# Side-chain swaps in a minibinder against YceD

The target was the 23S rRNA accumulation protein YceD from an unclassified Gilliamella.

Target sequence: MLNKLPLIIDPIKAAQKRLDYVGYYPVQAITRVDYPKSDITCSLSFYFDEQKLCVITIDAKMTLELICQRCFKPFITEVHVMNKFSPVKSDAQAETLPEHYEPVLMNEFGEVDILALLEDEIILSLPIAPVHYSKHCEVSEADMVFGDIPTENEKPNPFAILVSLKNKG

Starting minibinder: MISKRRLERRERELKKEFREYLSKRPENYKELLRFFGEKLKKRLEKFRAEGMSFKEQAERLYKKFEEAAEEIYEEIKKQ

In silico complex, binder last:
Amino acid sequence: MLNKLPLIIDPIKAAQKRLDYVGYYPVQAITRVDYPKSDITCSLSFYFDEQKLCVITIDAKMTLELICQRCFKPFITEVHVMNKFSPVKSDAQAETLPEHYEPVLMNEFGEVDILALLEDEIILSLPIAPVHYSKHCEVSEADMVFGDIPTENEKPNPFAILVSLKNKG
Amino acid sequence: MISKRRLERRERELKKEFREYLSKRPENYKELLRFFGEKLKKRLEKFRAEGMSFKEQAERLYKKFEEAAEEIYEEIKKQ
Repeated sequence: MLNKLPLIIDPIKAAQKRLDYVGYYPVQAITRVDYPKSDITCSLSFYFDEQKLCVITIDAKMTLELICQRCFKPFITEVHVMNKFSPVKSDAQAETLPEHYEPVLMNEFGEVDILALLEDEIILSLPIAPVHYSKHCEVSEADMVFGDIPTENEKPNPFAILVSLKNKG
Repeated sequence: MISKRRLERRERELKKEFREYLSKRPENYKELLRFFGEKLKKRLEKFRAEGMSFKEQAERLYKKFEEAAEEIYEEIKKQ
């Protein structure tokens, strides 16, 4: 019964009409989140706030597979993201927004890629070292073995910053 | 685009997560730092790159994480 949501939306026009969407993005369209196990179900609302800023609210859920860093077995978990965004044309405009809105960049046609926005939020929400959240893990926290520690490699990676800086300009 | 406030929120979450693991086994500092660094880099590569602003902000997050990790390690070592 849920409708497939549009990928691209003009947020100014949607806010002028005070549109609300309830629907989904199919799992087949999810390319940037590893091992998706469900569609993204999502509610979107578009409106202007009291200061006439355009606001996009999201409330989205999906399930995906993570590898528990305590027991090293895969587990399925639900991710729930909720946030408020305001569309902007530039980084300079983004800096002017009230702190409670996250900026989202519009394309040259004044449109926002909603699925890409949702994938960004989901990726940012994940812990670096996930463990079972909704169930007791077979391995206790005290017995947790963290990664493979090479016997001879005790130094941090001193080039992590250099690798990111080698991104050519 | 990763906004300044998204970076700050993510930085706080990373510091909390790193501290939790390091406090249990401080001898793992070097390996834990490498593990977190590699995972953070892979995750940031999944973001759609939009010009120099994205690259600059991702580099900023890496730099802040490494500085914070050393500070956390020194703090735990005093205990």

All structures and binding effects described here came from computation, and none was measured.

## The binder's periphery

The first candidate carried N28Q, in the loop between binder helices 1 and 2, where N28 had no stable contact with the target. It was predicted to bind comparably to the reference (the best design so far, at this point the starting one). Q28 only grazed target M144 and F146, and binder R43 gained a hydrogen bond to the backbone of target I123. One extra methylene probably buried too little surface to matter, and N28 was retained.

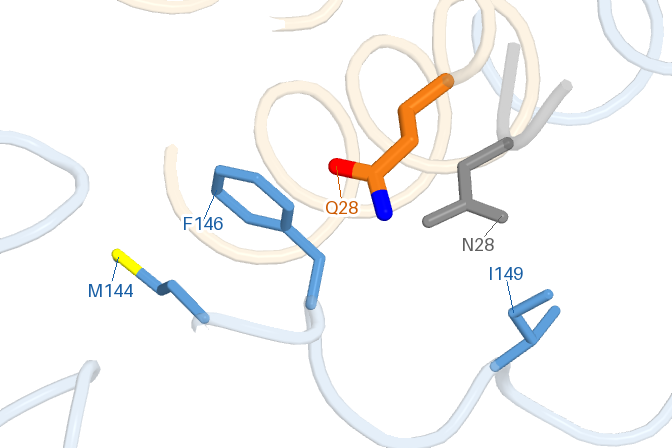
Binder swap N28Q near target M144, F146 and I149, with the old side chain in gray, the new one in orange and target residues in blue. These views use one predicted model apiece and draw its polar contacts as dashes; only those that persist from model to model count as bonds in the text.

E31R reversed a charge in binder helix 2, at a position that also lacked a lasting target contact. Introduced into the binder, it gave a compromised predicted affinity and was set aside. The complex could not be modelled with confidence, so the contacts offered no explanation.

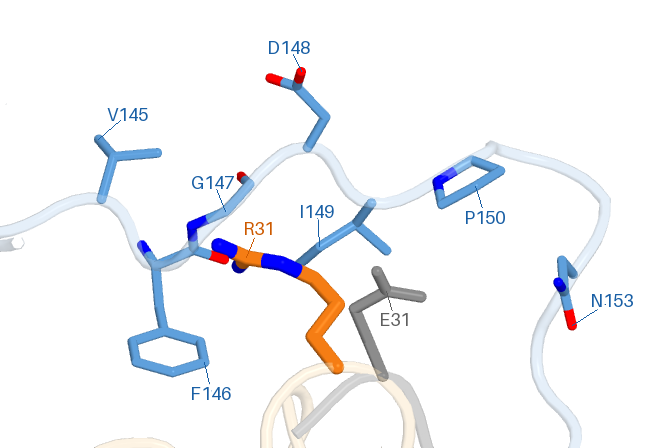
Binder swap E31R, with the variant laid onto the reference pose, near target F146, D148 and I149.

E59K reversed a charge in binder helix 3, where E59 did not regularly touch the target. It produced no net change in predicted binding. K59 likewise found no steady partner, although the binder moved and its F35 met target I149. The position seemed to tolerate either charge, and the reference stood.

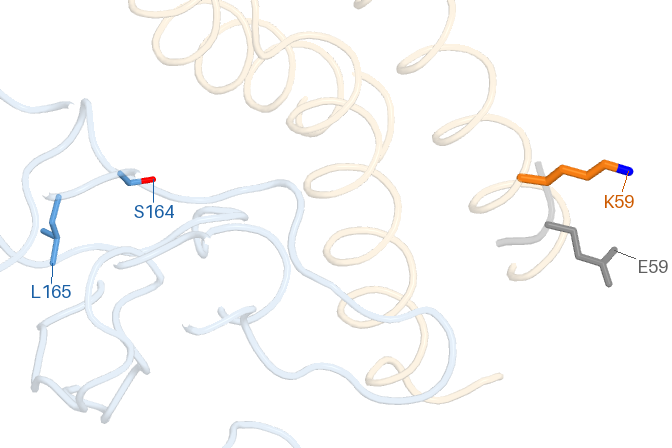
Binder swap E59K with target S164 and L165.

## Around target L124 to A129

R10Y replaced an arginine in binder helix 1 that hydrogen-bonded to the backbone of target L126. The computed result was much tighter binding. The binder settled into a different position, with Y10 lying against target L124 and the hydrogen bond gone. An aromatic ring covering a leucine plausibly contributed more than a flexible, charged side chain bonding in competition with water. R10Y was carried forward in the new reference.

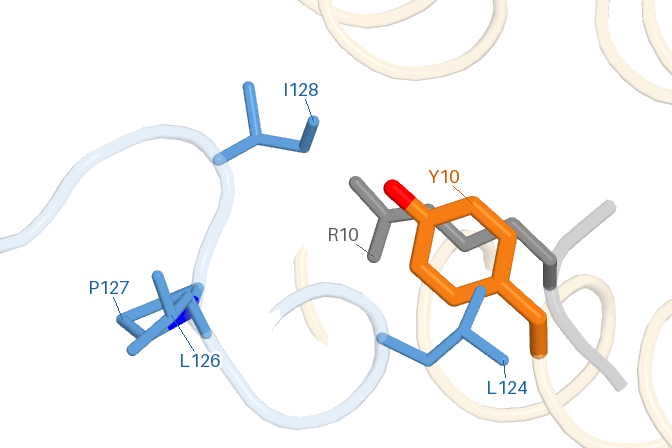
Binder swap R10Y with target L124, L126, P127 and I128.

E17D shortened an acidic side chain in binder helix 1. E17 rested against target P127 and I128 and hydrogen-bonded to the backbone of I128 and A129. The candidate was a weaker predicted binder than the reference and was dropped. D17 merely brushed P127 and I128 and made neither bond, while in the altered pose binder R6 lost its packing against target E102. Aspartate kept the charge but apparently lacked the reach.

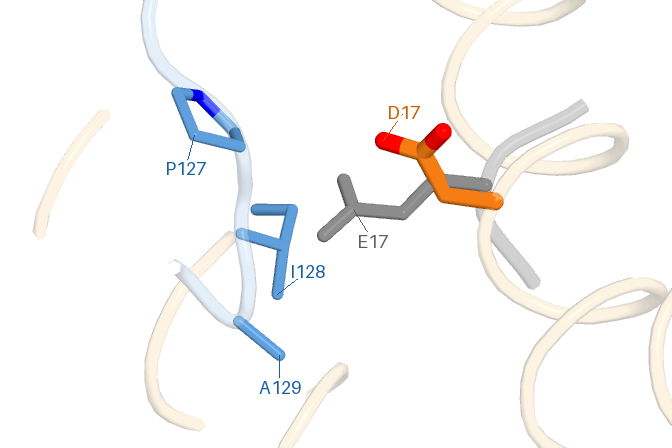
Binder swap E17D with target P127, I128 and A129.

E17L exchanged the same backbone-bonding glutamate for a nonpolar residue. The modelled affinity was severely compromised, and the swap was not kept. L17 still contacted target I128, as did binder Y10 after the complex rearranged. However, binder Y21 lost its hydrogen bond to the backbone of target A129, and binder F35 left I128. Leucine cannot accept hydrogen bonds, and its packing evidently did not replace those of the carboxylate.

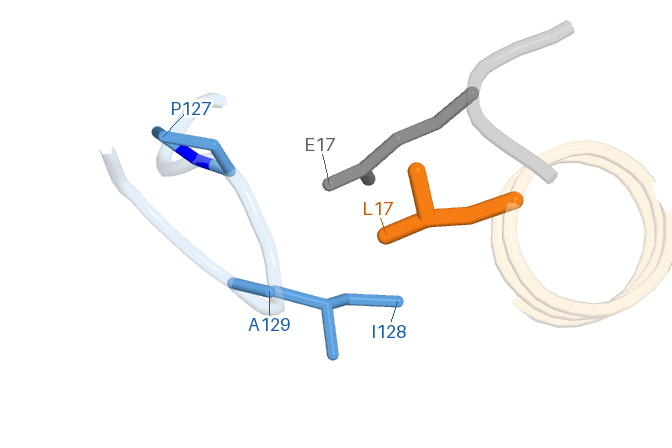
Binder swap E17L with target P127, I128 and A129.

E17Y put an aromatic ring where the glutamate had met target P127 to A129. Introduced into the reference, it produced a large loss in predicted binding and was discarded. No reliable pose emerged. Tyrosine can form hydrogen bonds, but its rigid bulk may have been unable to place the hydroxyl where the carboxylate had been.

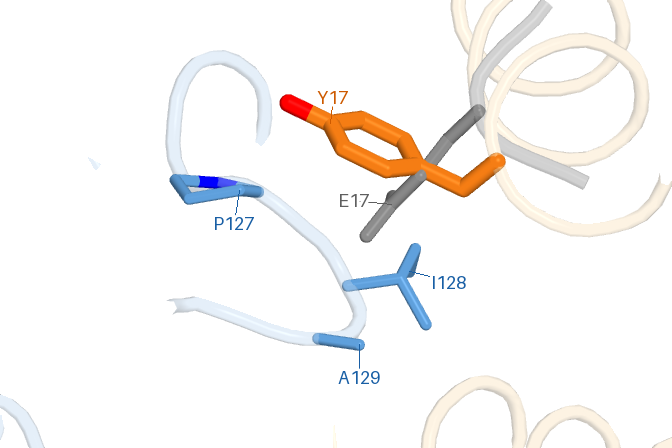
Binder swap E17Y with target P127, I128 and A129.

F36V reduced the size of a residue in binder helix 2 that leaned on target I128. Weaker binding was computed, and F36 stayed. V36 still reached I128, with the binder repositioned. Valine presumably covered the isoleucine less fully than the ring had, and its branching near the backbone is also less suited to a helix.

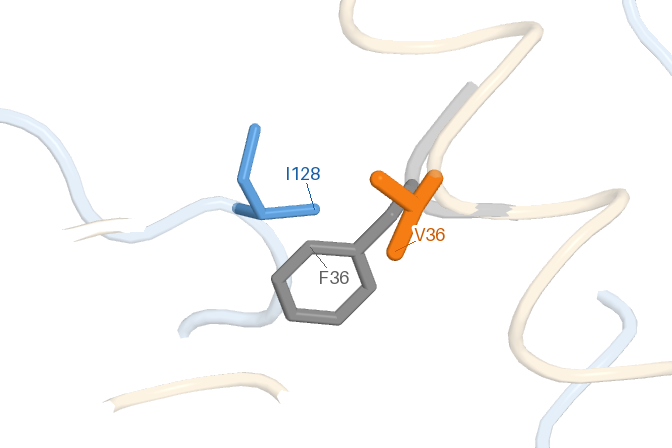
Binder swap F36V with target I128.

E17V placed a short, branched side chain at the binder position that bonded to the backbone of target I128 and A129. This candidate was expected to bind far more weakly than the reference and was not adopted. Its placement on the target was too uncertain to interpret. Together, the swaps at position 17 suggested a need for both the length and the carboxylate of glutamate, with charge alone only limiting the damage.

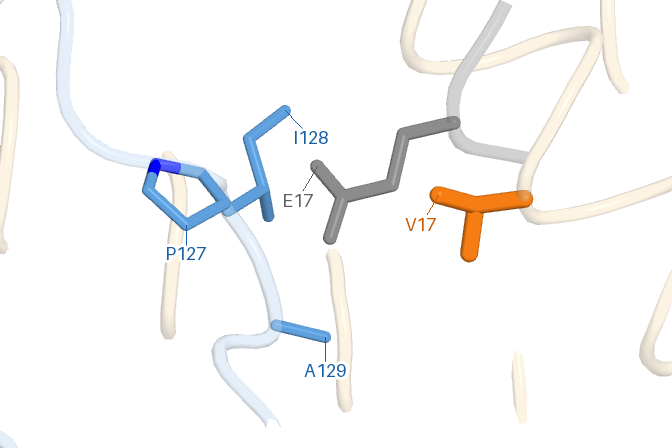
Binder swap E17V with target P127, I128 and A129.

## The binder's N-terminal region and first connecting loop

R6Y altered a well-connected residue in binder helix 1. R6 touched target F85, E102, E121 and L124, with a backbone hydrogen bond involving E102 and a salt bridge to E121. The swap lowered the predicted affinity and was rejected. Y6 stayed against E102, E121 and L124 but lost F85, and a neutral hydrogen bond to E121 replaced the salt bridge. The binder also moved, letting its Y62 bond to the backbone of target P158. A positive charge probably suited the neighboring glutamates better than a phenol did.

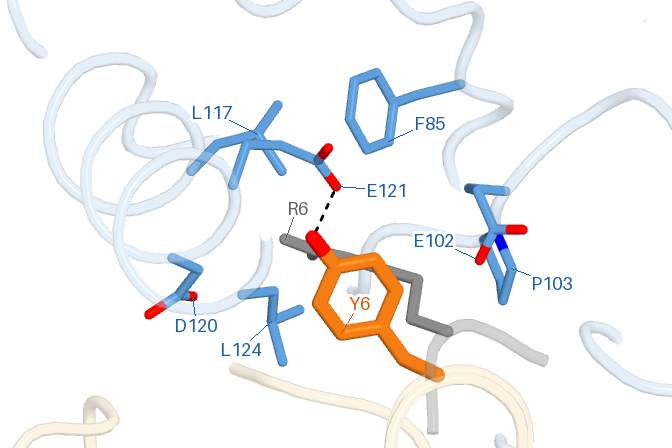
Binder swap R6Y with target residues including F85, E102, E121 and L124.

E27L made a position in the loop after binder helix 1 hydrophobic; E27 had no persistent target contact. It produced a loss in modelled binding, leaving the reference unchanged. L27 reached target F146 and binder Y62 reached target F159, but the pose changed and binder R25 lost a hydrogen bond to the backbone of target A142. The added nonpolar contacts may not have repaid that rearrangement.

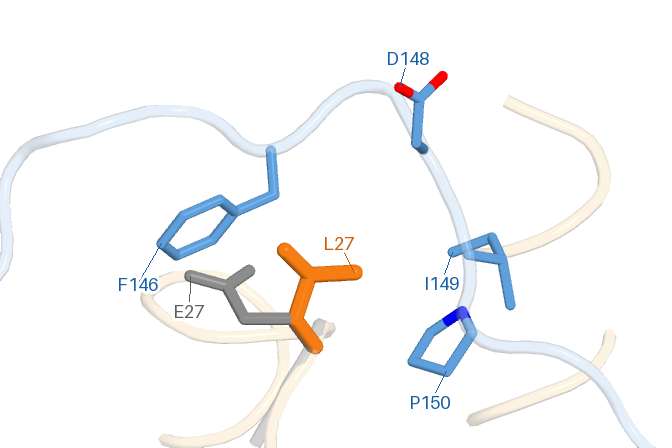
Binder swap E27L, with the earlier binder laid onto the new pose, near target F146, D148, I149 and P150.

R5Y replaced an arginine in binder helix 1 that touched target L97 and hydrogen-bonded to the backbone of L97, P98 and Y101. Computed binding was essentially unaltered, and R5 was retained. Y5 gave up those bonds and lay against target E102 and P103. As the binder readjusted, its M1 gained a backbone hydrogen bond with target D91, and its I2 met P103. Meanwhile binder S3 left P103, and binder R6 lost both its packing with E102 and its salt bridge to E121. The gains and losses appeared to cancel.

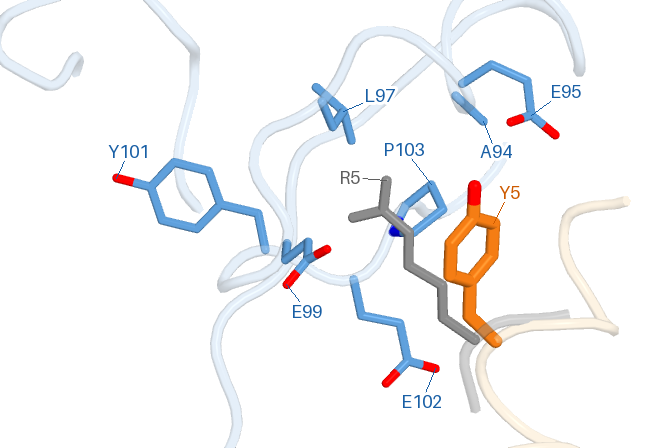
Binder swap R5Y with target residues including L97, Y101, E102 and P103.

M1N changed the binder's first residue, which only skimmed target D91, L105 and D120. The candidate matched the reference in predicted binding and did not replace it. N1 made no consistent contact, while binder F35 picked up target I149. The terminal methionine had probably contributed little.

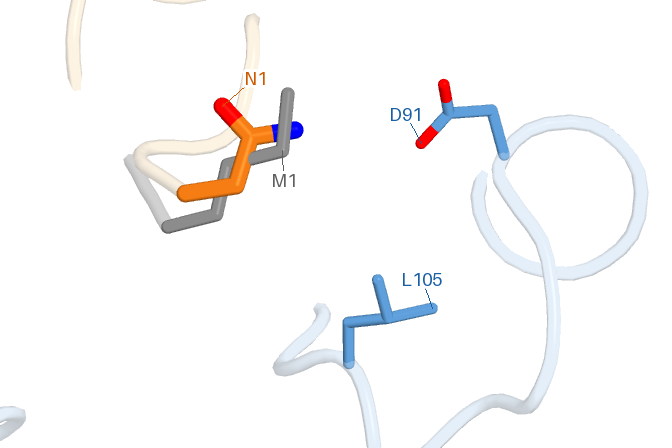
Binder swap M1N with target D91 and L105.

R5M put a flexible, uncharged chain in place of the arginine bonded to the backbone of target L97, P98 and Y101. The predicted affinity was compromised, so the swap was abandoned. M5 lay against target E99, and the displaced binder brought its R25 to target A142. Losing the hydrogen bonds could not be the whole explanation, since tyrosine had lost them too. Methionine may have lacked the compensation that the ring found at E102 and P103.

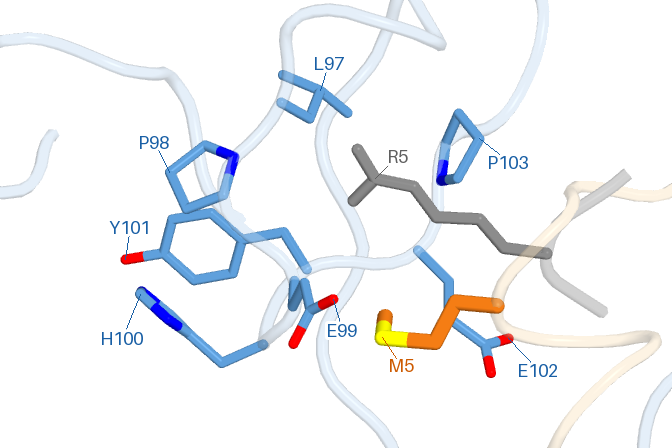
Binder swap R5M with target residues including L97, P98, E99 and Y101.

## The nonpolar surface at target I123, L124 and I128

F36M exchanged the ring that met target I128 from binder helix 2 for a flexible chain. It produced a loss in predicted binding and was not carried forward. M36 kept the contact with I128, but the adjacent binder F35 lost its own. Because valine had also fallen short, touching I128 seemed insufficient, and the bulk and flat shape of phenylalanine probably mattered.

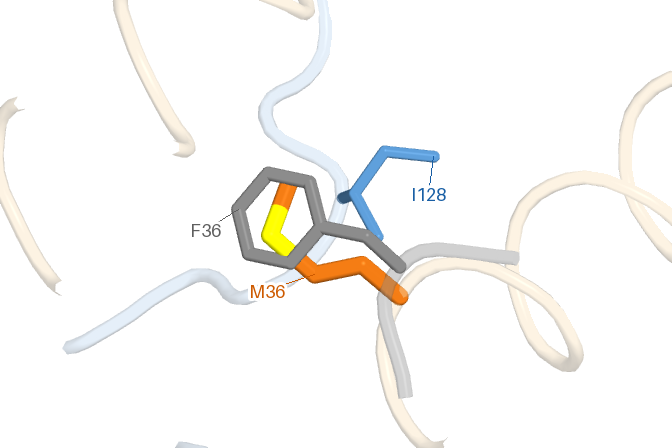
Binder swap F36M with target I128.

F47L changed a residue in the loop after binder helix 2 that sat against target D120, I123 and L124. Much tighter binding was computed, and this candidate became the reference. L47 kept the same partners, while the binder reseated and its R48 gained a backbone hydrogen bond with D120. The smaller leucine may have fitted this target helix more closely and allowed the neighboring residue to approach.

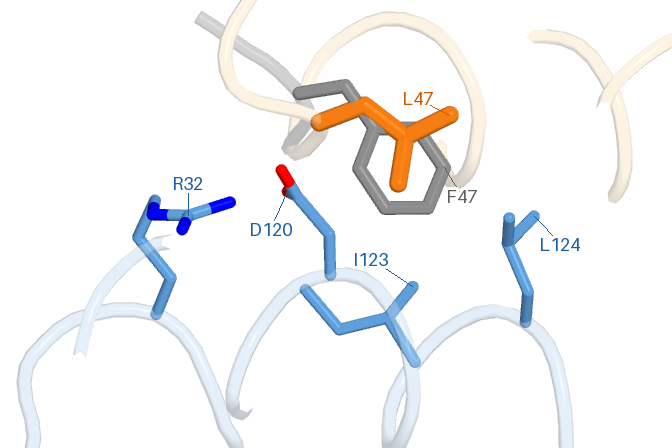
Binder swap F47L with target R32, D120, I123 and L124.

## The resulting design and the target's preferences

The best design overall was R10Y/F47L. It was predicted to bind far more tightly than the starting minibinder, and its interface was modelled with confidence.

Final sequence: MISKRRLERYERELKKEFREYLSKRPENYKELLRFFGEKLKKRLEKLRAEGMSFKEQAERLYKKFEEAAEEIYEEIKKQ

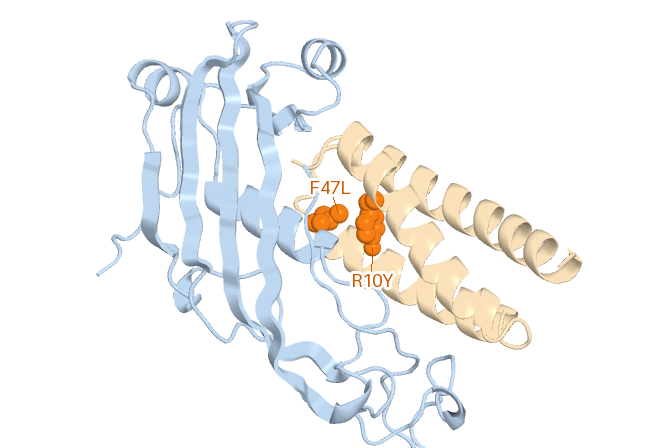
The whole final complex, with the target in pale blue, the binder in pale orange and the side chains that differ from the start as orange spheres.

The predictions favored well-fitted nonpolar cover for target I123, L124 and I128. This meant tyrosine over arginine at binder position 10, leucine over phenylalanine at 47, and phenylalanine over valine or methionine at 36. Binder L14, F35 and K39 also lay against I128, although they were never varied.

The target backbone from L126 to A129 called for precisely placed polar groups. Glutamate was preferred at binder position 17 over every alternative tried, and the untested binder R43 bonded to L126 and P127. Arginine was favored at binder position 6, opposite target E121, while position 5 accepted arginine or tyrosine. Other modelled salt bridges, also untested, joined binder R9, K24, K46 and R48 to target E102, E141, D34 and D113, respectively.

The predictions argued most strongly against nonpolar or aromatic residues at binder position 17. They also disfavored shortening that glutamate, methionine at 5, tyrosine at 6, leucine at 27 and arginine at 31. The swaps at 1, 28 and 59 made little computed difference. Overall, the models rewarded a better fit around target L124 while the backbone hydrogen bonds of binder E17 stayed intact.